Researcher: The target is NasT, a response regulator from Alphaproteobacteria, possibly just one domain of it. The site is an acidic helix near its N-terminus and the neighbouring loops, and the binder is a nanobody.

Target: MALRILVAEHDHVTACDLCDTVAEAGYEVEGPHDGITTTIEACQSLRPDLVILDIALSDGMGHELAQRLLDDNVPVILHSERDAVPDVAARFPRATTLAKPCPPADLLGAVSRVLMPA

Starting binder: QVQLVESGGGLVQPGGSLRLSCAASGRGGPLSSFSLLAWFRQAPGQGLEAVATISTRLGRTYYADSVKGRFTISRDNSKNTLYLQMNSLRAEDTAVYYCAAKGSSYGGLDYWGQGTLVTVSS

Predicted complex (target, then binder):
């Protein structure tokens, strides 16, 4: 019964890398999704245990989606450009924010902490 | 440092097929040592477009919507070569095609070939 992680990322190469990283660690992967619409549809079809979300998606900015997920108590890791991290983290204090590029160990550490609170 | 060299480009008629190859050489190790391998293309006056990507560890493949069903990315580890099989070619597929490889587990694509031109014209 693997935990299910949804990946929403507009950059094709980054998306593949994120999916591979979490899949290699043994998580089930939903995605990748490059837009808000497909991400919402996937969440409604089967609720993920965690969403890794790029704020900049192909059909708009993911700020509203991030807020909706957090309001629904879905854990969120925000994957953001380094220069934007302070503003994104301040806006979404209930989410974990990671800077691009993110080493696999840092990503998996964040995933583990979010999914398995002490 | 790895050197990536594309080959197989040329002039082809609409509806035709072409197979691009990307050979790795130099001191950077085999293509299997990179986490991601990809084909990009750049048409005249356009930006780079991701065409196809293959994850080397899990074998996952990803395609741009514009090429799904027509293009196939693959690799042959014994020949240290990445391939792009292009079928049902169209005029809009005319571009310089680049192979690329991800060397770092957390960075973007670090290694790029110099490109091979594909022209689709009657």
């Amino acid at each position: 019964m693997a935990l299910r992680i949804l990946v929403a990322e507009h950059d094709h190469v980054t998306a593949c890398d994120l999916c591979d990283t979490v899949a290699e660690a043994g998580y089930e992967v939903e995605g990748p999704h490059d837009g808000i619409t497909t991400t919402i549809e996937a969440c409604q079809s089967l609720r993920p245990d965690l969403v890794i979300l790029d704020i900049a998606l192909s059909d708009g900015m993911g700020h509203e989606l991030a807020q909706r997920l957090l309001d629904d108590n879905v854990p969120v890791i925000l994957h953001s450009e380094r220069d934007a991290v302070p503003d994104v983290a301040a806006r979404f204090p209930r989410a974990t924010t990671l800077a691009k590029p993110c080493p696999p160990a840092d990503l998996l550490g964040a995933v583990s902490r979010v999914l398995m609170p002490a | 440092q790895v050197q990536l060299v594309e080959s197989g480009g040329g002039l082809v008629q609409p509806g035709g097929s072409l197979r691009l190859s990307c050979a790795a050489s130099g001191r950077g190790g085999p293509l299997s040592s990179f986490s991601l391998l990809a084909w990009f293309r750049q048409a005249p006056g356009q930006g780079l477009e991701a065409v196809a990507t293959i994850s080397t560890r899990l074998g996952r493949t990803y395609y741009a919507d514009s090429v799904k069903g027509r293009f196939t990315i693959s690799r042959d580890n014994s020949k240290n070569t990445l391939y792009l099989q292009m079928n049902s070619l169209r005029a809009e597929d005319t571009a310089v095609y680049y192979c690329a490889a991800k060397g770092s587990s957390y960075g973007g694509l670090d290694y790029w070939g110099q490109g091979t031109l594909v022209t689709v014209s009657s």

Modeller: Every structure and binding effect discussed here is computed, not measured. Numbering runs sequentially along each chain, without an antibody scheme. Changed residues are always the binder's, and the partners they touch are the target's.

Researcher: The first round combines L58K, S105L and Y106G. Leu58 in CDR2 rests against the target's Asp20, Ala23 and Glu24. In CDR3, Ser105 has no lasting partner, while Tyr106 covers Pro101 through Pro104. How does binding shift, if at all?

Modeller: Predicted binding shifts downward, so the starting design stays. The variant has no reliable placement, and no single change can be blamed.

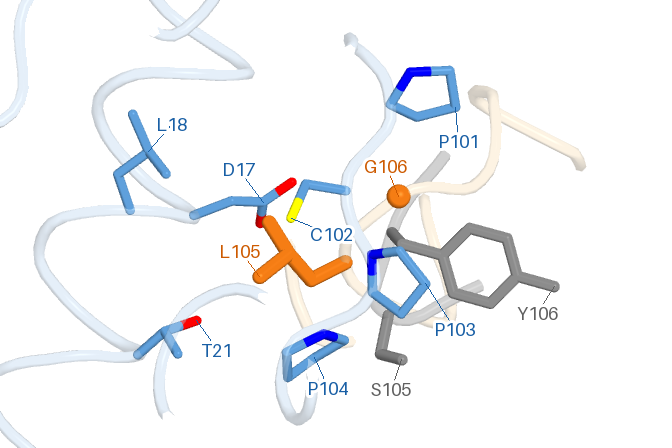
Y106G and S105L near target Asp17 and Pro101 through Pro104, with old side chains gray, new ones orange and target residues blue. Throughout, dashed lines are the polar contacts of just the one model drawn; the discussion ignores those that don't recur across predictions.

Researcher: Next come S55Y and R60N in CDR2, with G107F and L109N in CDR3. Ser55 hydrogen-bonds to Asp20, Arg60 grazes Asp20 and Ala23, Gly107 brushes Pro101, and Leu109 leans on Val13. How well does this version bind?

Modeller: Less well than the start, by prediction, and its position is uncertain. Losing the serine's hydrogen bond or the leucine's hydrophobic contact could contribute.

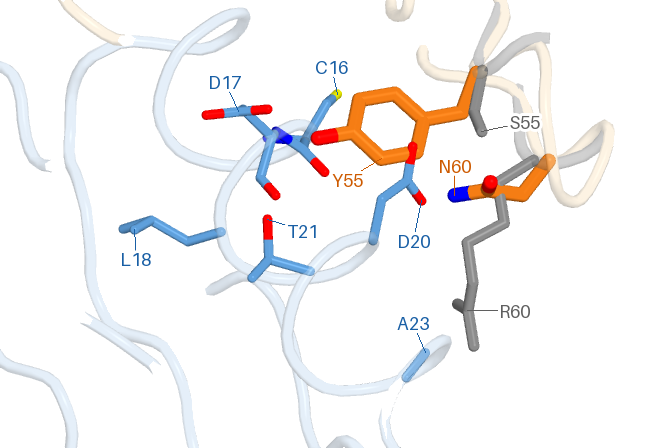
S55Y and R60N, overlaid on the earlier pose, near target Cys16, Asp20 and Ala23.

Researcher: Should R60F alone be avoided? It replaces the arginine that skims Asp20 and Ala23.

Modeller: In this background, yes: predicted binding drops. With no dependable arrangement of the complex, contacts cannot explain why.

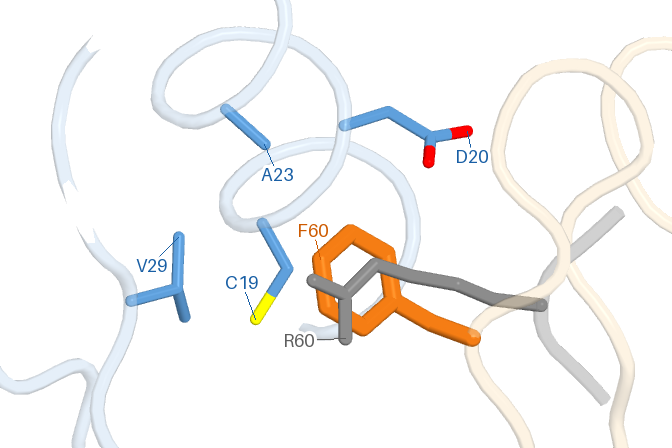
R60F beside target Cys19, Asp20, Ala23 and Val29.

Researcher: Characterise L58K alone, replacing the leucine against Asp20, Ala23 and Glu24.

Modeller: Unfavourable: modelled binding suffers, and the start remains the best design so far. No clear binding geometry emerges, so a positive charge near those acids is apparently not enough.

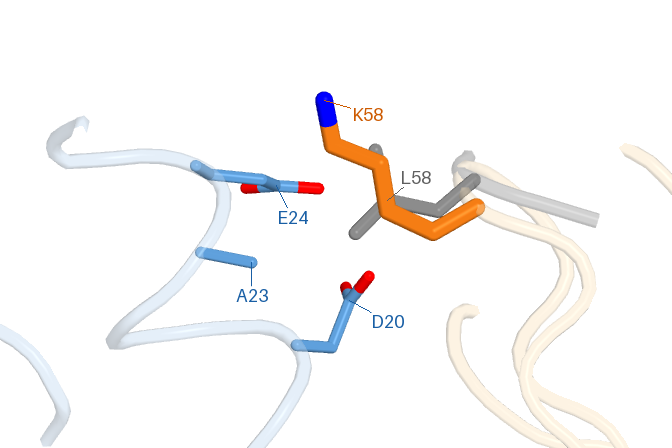
L58K beside target Asp20, Ala23 and Glu24.

Researcher: Now L58K, R60F and S105L come together, replacing that same leucine, the loosely touching arginine and the unengaged serine. Which way does binding move?

Modeller: Upward in the prediction, making this the best design so far. Lys58 keeps the leucine's partners and adds a backbone hydrogen bond to Asp20. Phe60 lies against Cys19, Asp20, Ala23 and Val29, a largely nonpolar patch suited to a ring. Leu105 has no stable partner.

Elsewhere, binder Thr53 meets His12, and binder Tyr62 hydrogen-bonds to the backbone of Glu9 and His10. The binder's Phe40, Tyr62 and Lys102 lose packing against Val13, Cys16 and Asp17, respectively. Since L58K and R60F each hurt alone, the changes seem to depend on one another.

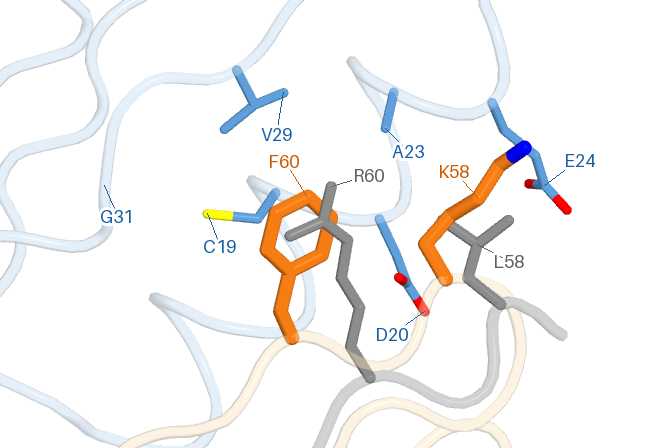
R60F and L58K near target Cys19, Asp20, Ala23, Glu24 and Val29.

Researcher: On that design come P30S in CDR1, T56G in CDR2, and Y106G and G108D in CDR3. Thr56 just reaches Asp20, while the others, now including Tyr106, have no persistent contact. How well does it bind afterwards?

Modeller: Probably better than before, the prediction says, and all four changes carry forward. Gly56 grazes Asp20 and Gly106 grazes Asp17, while Ser30 and Asp108 stay unengaged. Binder Leu105 settles against Asp17, as binder Leu36 leaves Cys16 and Asp17 and binder Leu109 leaves Val13. Glycine's flexibility may let the loops resettle, but no change is isolated.

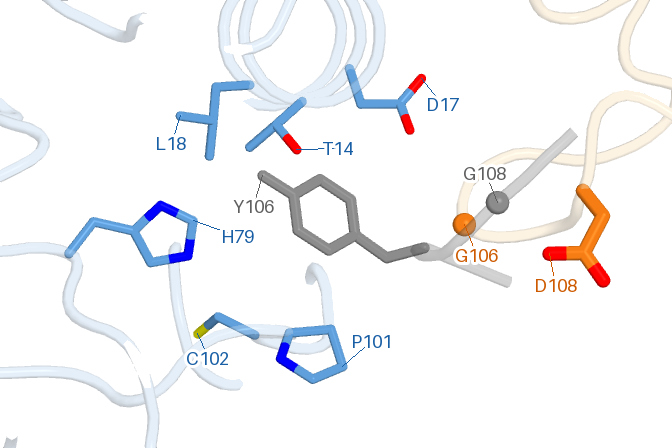
Y106G and G108D near target Thr14, Asp17, Leu18 and Pro101.

Researcher: Should G103T be avoided? Gly103 in CDR3 has no regular contact with the target.

Modeller: No, it boosts predicted binding and joins the best design so far. Thr103 has no regular partner either, so contacts don't explain the gain. Threonine might restrict the loop's shape helpfully.

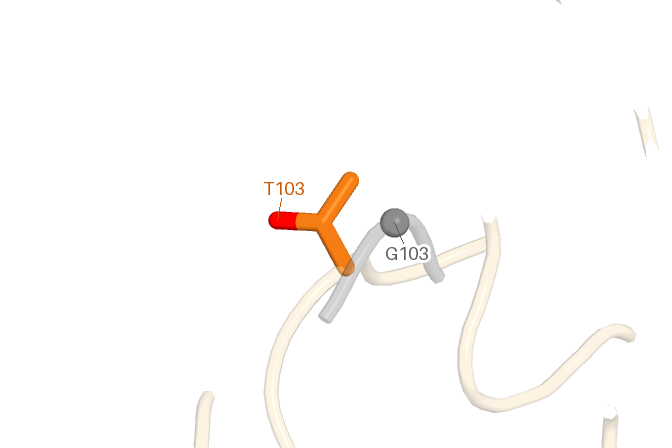
G103T, with no target residue close enough to be drawn.

Researcher: Characterise F60L, replacing the ring against Cys19, Asp20, Ala23 and Val29.

Modeller: Strongly unfavourable: computed binding suffers badly, and Phe60 stays. The variant finds no trustworthy placement. Leucine is also hydrophobic, but may be too small or the wrong shape for this patch.

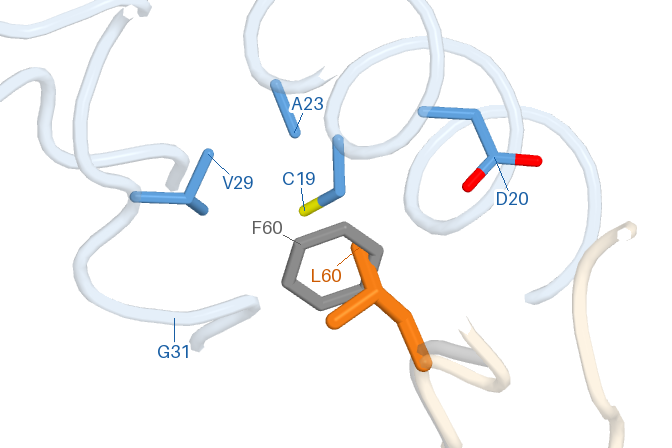
F60L, overlaid on the earlier pose, near target Cys19, Asp20, Ala23 and Val29.

Researcher: Lys102 in CDR3 touches Val13 and forms a salt bridge with Asp17. Can you tell me how binding shifts with K102H?

Modeller: Sharply downward, as modelled, so the lysine stays. The new contacts are uncertain, but histidine is shorter and mostly uncharged, and probably cannot maintain the salt bridge.

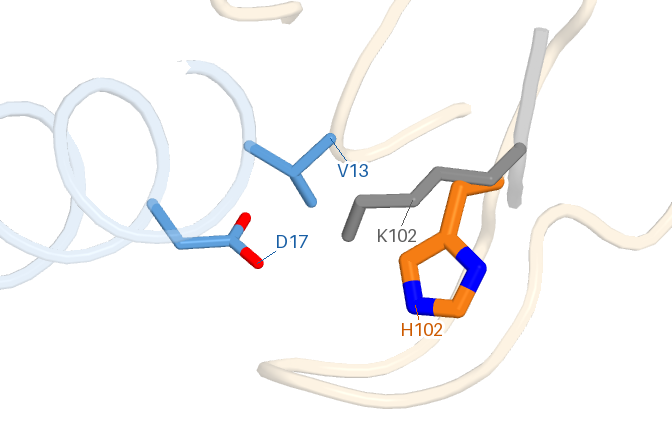
K102H beside target Val13 and Asp17.

Researcher: F60Y adds a hydroxyl to the ring lying on Cys19, Asp20, Ala23 and Val29. How well does that bind?

Modeller: It is expected to bind far less well, and is dropped. Tyr60 touches the same residues, but hydrogen bonds disappear between binder Thr53 and target His12, and between binder Tyr62 and the backbone of target His10. Accommodating the hydroxyl may nudge CDR2 out of alignment.

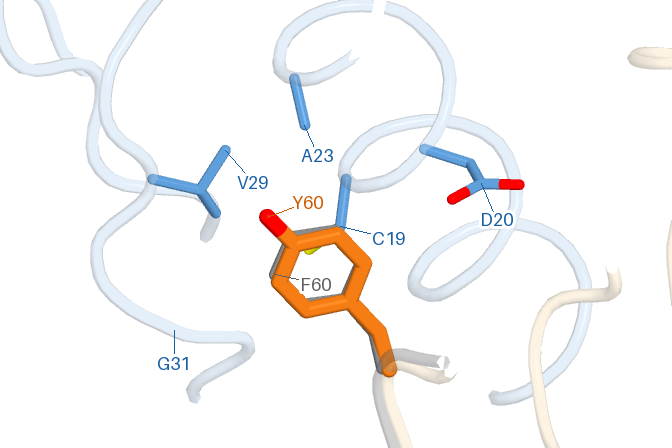
F60Y beside target Cys19, Asp20, Ala23 and Val29.

Researcher: Consider S55T, F60T, Y62N and G106E. Ser55 touches Cys16 and hydrogen-bonds to Asp20, and Phe60 covers its patch. Tyr62 in CDR2 bonds to the backbone of Glu9 and His10 and nestles among His10, His12, Ala15 and Pro32. Gly106 makes a backbone hydrogen bond to Asp17. Should this set be avoided?

Modeller: Yes, predicted binding drops steeply, with no convincing fit to the target. Removing both aromatic rings plausibly costs much of the packing, though the four effects cannot be separated.

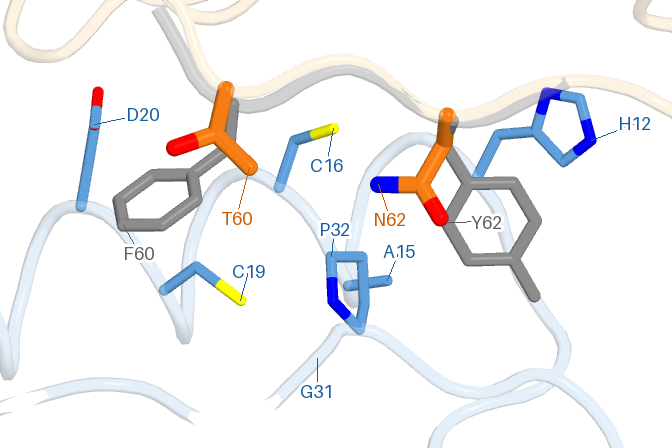
Y62N and F60T, overlaid on the earlier pose, near target His12, Ala15, Cys19 and Pro32.

Researcher: Characterise S55M, replacing the serine that meets Cys16 and bonds to Asp20.

Modeller: Very unfavourable: modelled binding suffers greatly, so Ser55 remains. The geometry is unresolved, but methionine lacks the hydroxyl and may be too long to fit against the helix.

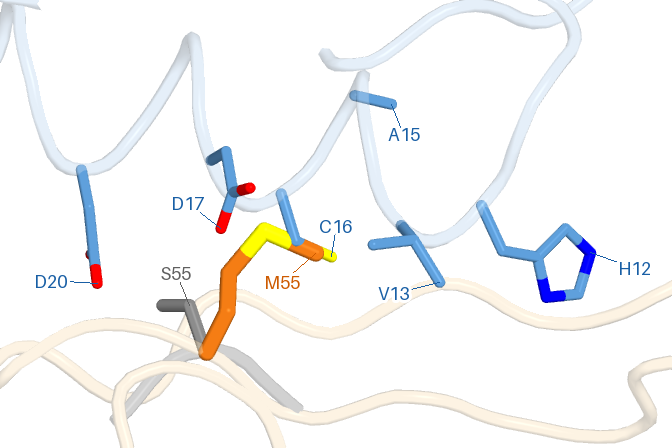
S55M, overlaid on the earlier pose, near target Cys16, Asp17 and Asp20.

Researcher: Ser35 in CDR1 only brushes Asp20. Does binding shift with S35T?

Modeller: It shifts far downward in the prediction, and the change is discarded. The binder cannot be placed reliably, and so faint an original contact doesn't explain the loss. The added methyl might disturb the binder's own loop packing.

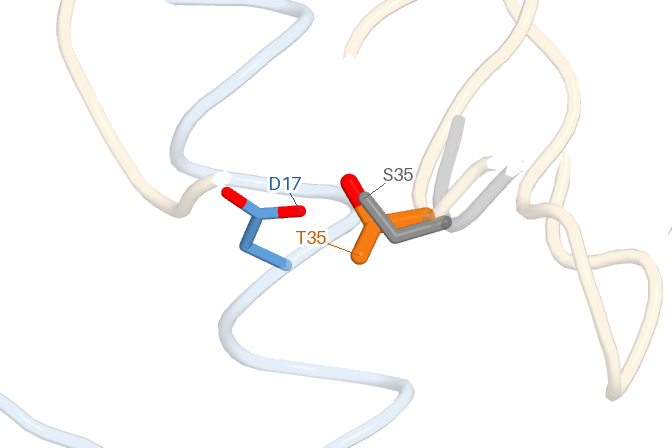
S35T, overlaid on the earlier pose, near target Asp17.

Researcher: Take S35K, G59V, Y62F and L105Y. Ser35 and CDR2's Gly59 skim Asp20, Tyr62 bonds to the backbone of Glu9 and His10, and Leu105 rests on Asp17. How well does the result bind?

Modeller: Much less well, by computation, so none is kept. Lys35 grazes Asp20 and Glu24, and Val59 has no lasting partner. Phe62 retains the ring's packing and reaches Asp34, but loses the hydrogen bonds. Tyr105 touches Asp17, Pro103 and Pro104 and bonds to the backbone of Cys102, while binder Arg57 loses its hold on Asp20. The CDR2 losses may outweigh the CDR3 gains, though position 35 could also matter.

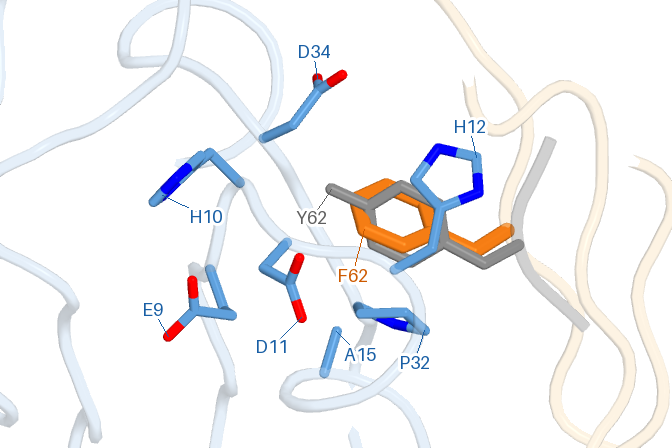
Y62F near target Glu9, His10, His12, Ala15, Pro32 and Asp34.

Researcher: K58L, F60R and L105S restore starting residues. Lys58 lies along Asp20, Ala23 and Glu24, Phe60 covers its patch, and Leu105 meets Asp17. Should this reversal be avoided?

Modeller: Yes, expected binding falls heavily. Leu58 keeps the packing without the backbone bond to Asp20, Arg60 only skims the patch, and Ser105 touches Pro104. Binder Leu36 regains Cys16, but binder Thr53 loses His12 and binder Ser55 loses Cys16. Together, the replaced residues seem to help seat CDR2.

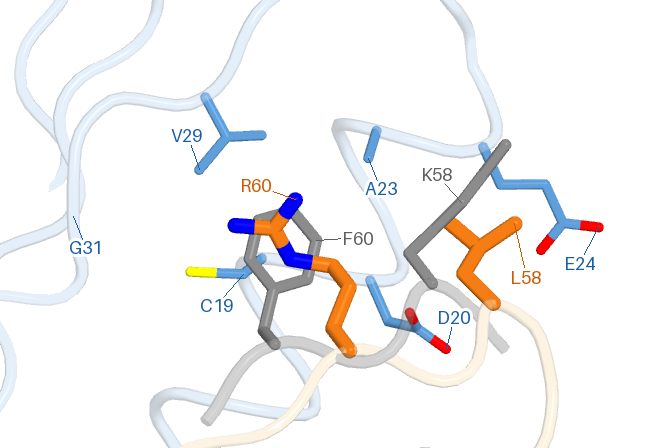
F60R and K58L near target Cys19, Asp20, Ala23, Glu24 and Val29.

Researcher: Characterise F60R by itself, taking the ring away from Cys19, Asp20, Ala23 and Val29.

Modeller: Highly unfavourable: predicted binding suffers severely, and no well-defined complex emerges. A flexible, charged side chain probably suits this patch poorly. Phe60 is retained and matters in this background, although introducing it alone hurts the starting design.

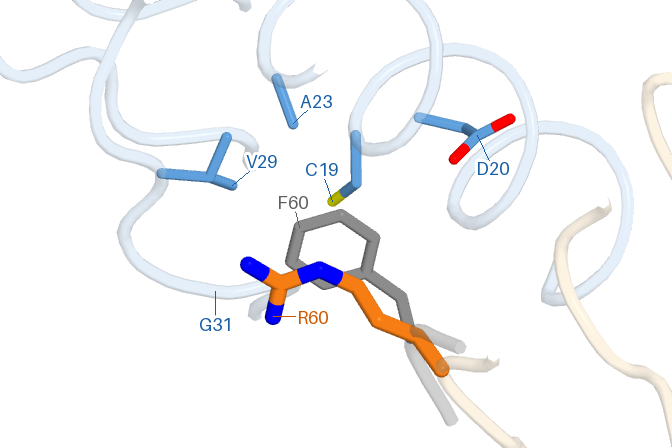
F60R beside target Cys19, Asp20, Ala23 and Val29.

Researcher: Which design is best overall?

Modeller: The one from round seven, carrying P30S, T56G, L58K, R60F, G103T, S105L, Y106G and G108D. It is predicted to bind far better than the start, with moderate confidence in its interface.

Final binder: QVQLVESGGGLVQPGGSLRLSCAASGRGGSLSSFSLLAWFRQAPGQGLEAVATISGRKGFTYYADSVKGRFTISRDNSKNTLYLQMNSLRAEDTAVYYCAAKTSLGGDLDYWGQGTLVTVSS

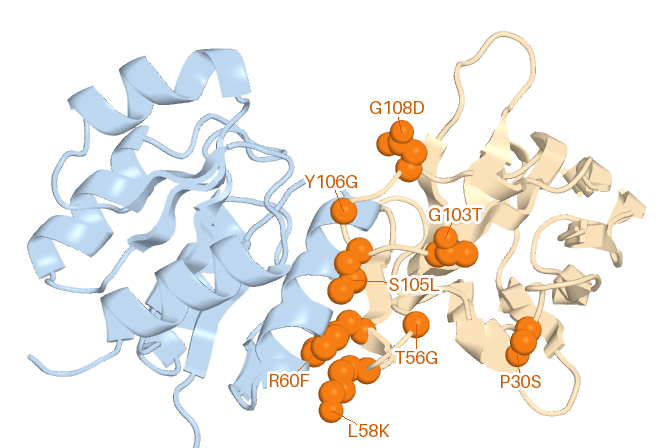
The whole final complex, with the target pale blue, the binder pale orange and side chains that differ from the start as orange spheres.

Researcher: What does this target want from a binder?

Modeller: The predictions favour an interface carried mainly by CDR2. They favour phenylalanine at 60 over target Cys19, Ala23 and Val29, in company with binder Lys58 and Leu105, and tyrosine at 62, offering a ring for packing and a hydroxyl for the target's backbone. Small hydroxyl-bearing residues fit at 53 and 55, bonding to target His12 and Asp20.

Positive side chains meet the target's acids: binder Arg57 pairs with Glu24, Lys102 with Asp17, and framework Lys68 with Asp34, although binder Asp65 puts a like charge near that last acid. Binder Arg57, Lys58 and Gly106 add backbone hydrogen bonds, and threonine is favoured at 103 despite lacking a steady contact.

In this setting, the predictions argue against leucine, tyrosine or arginine at 60, bulk at 55, histidine at 102 and even a slightly larger residue at 35.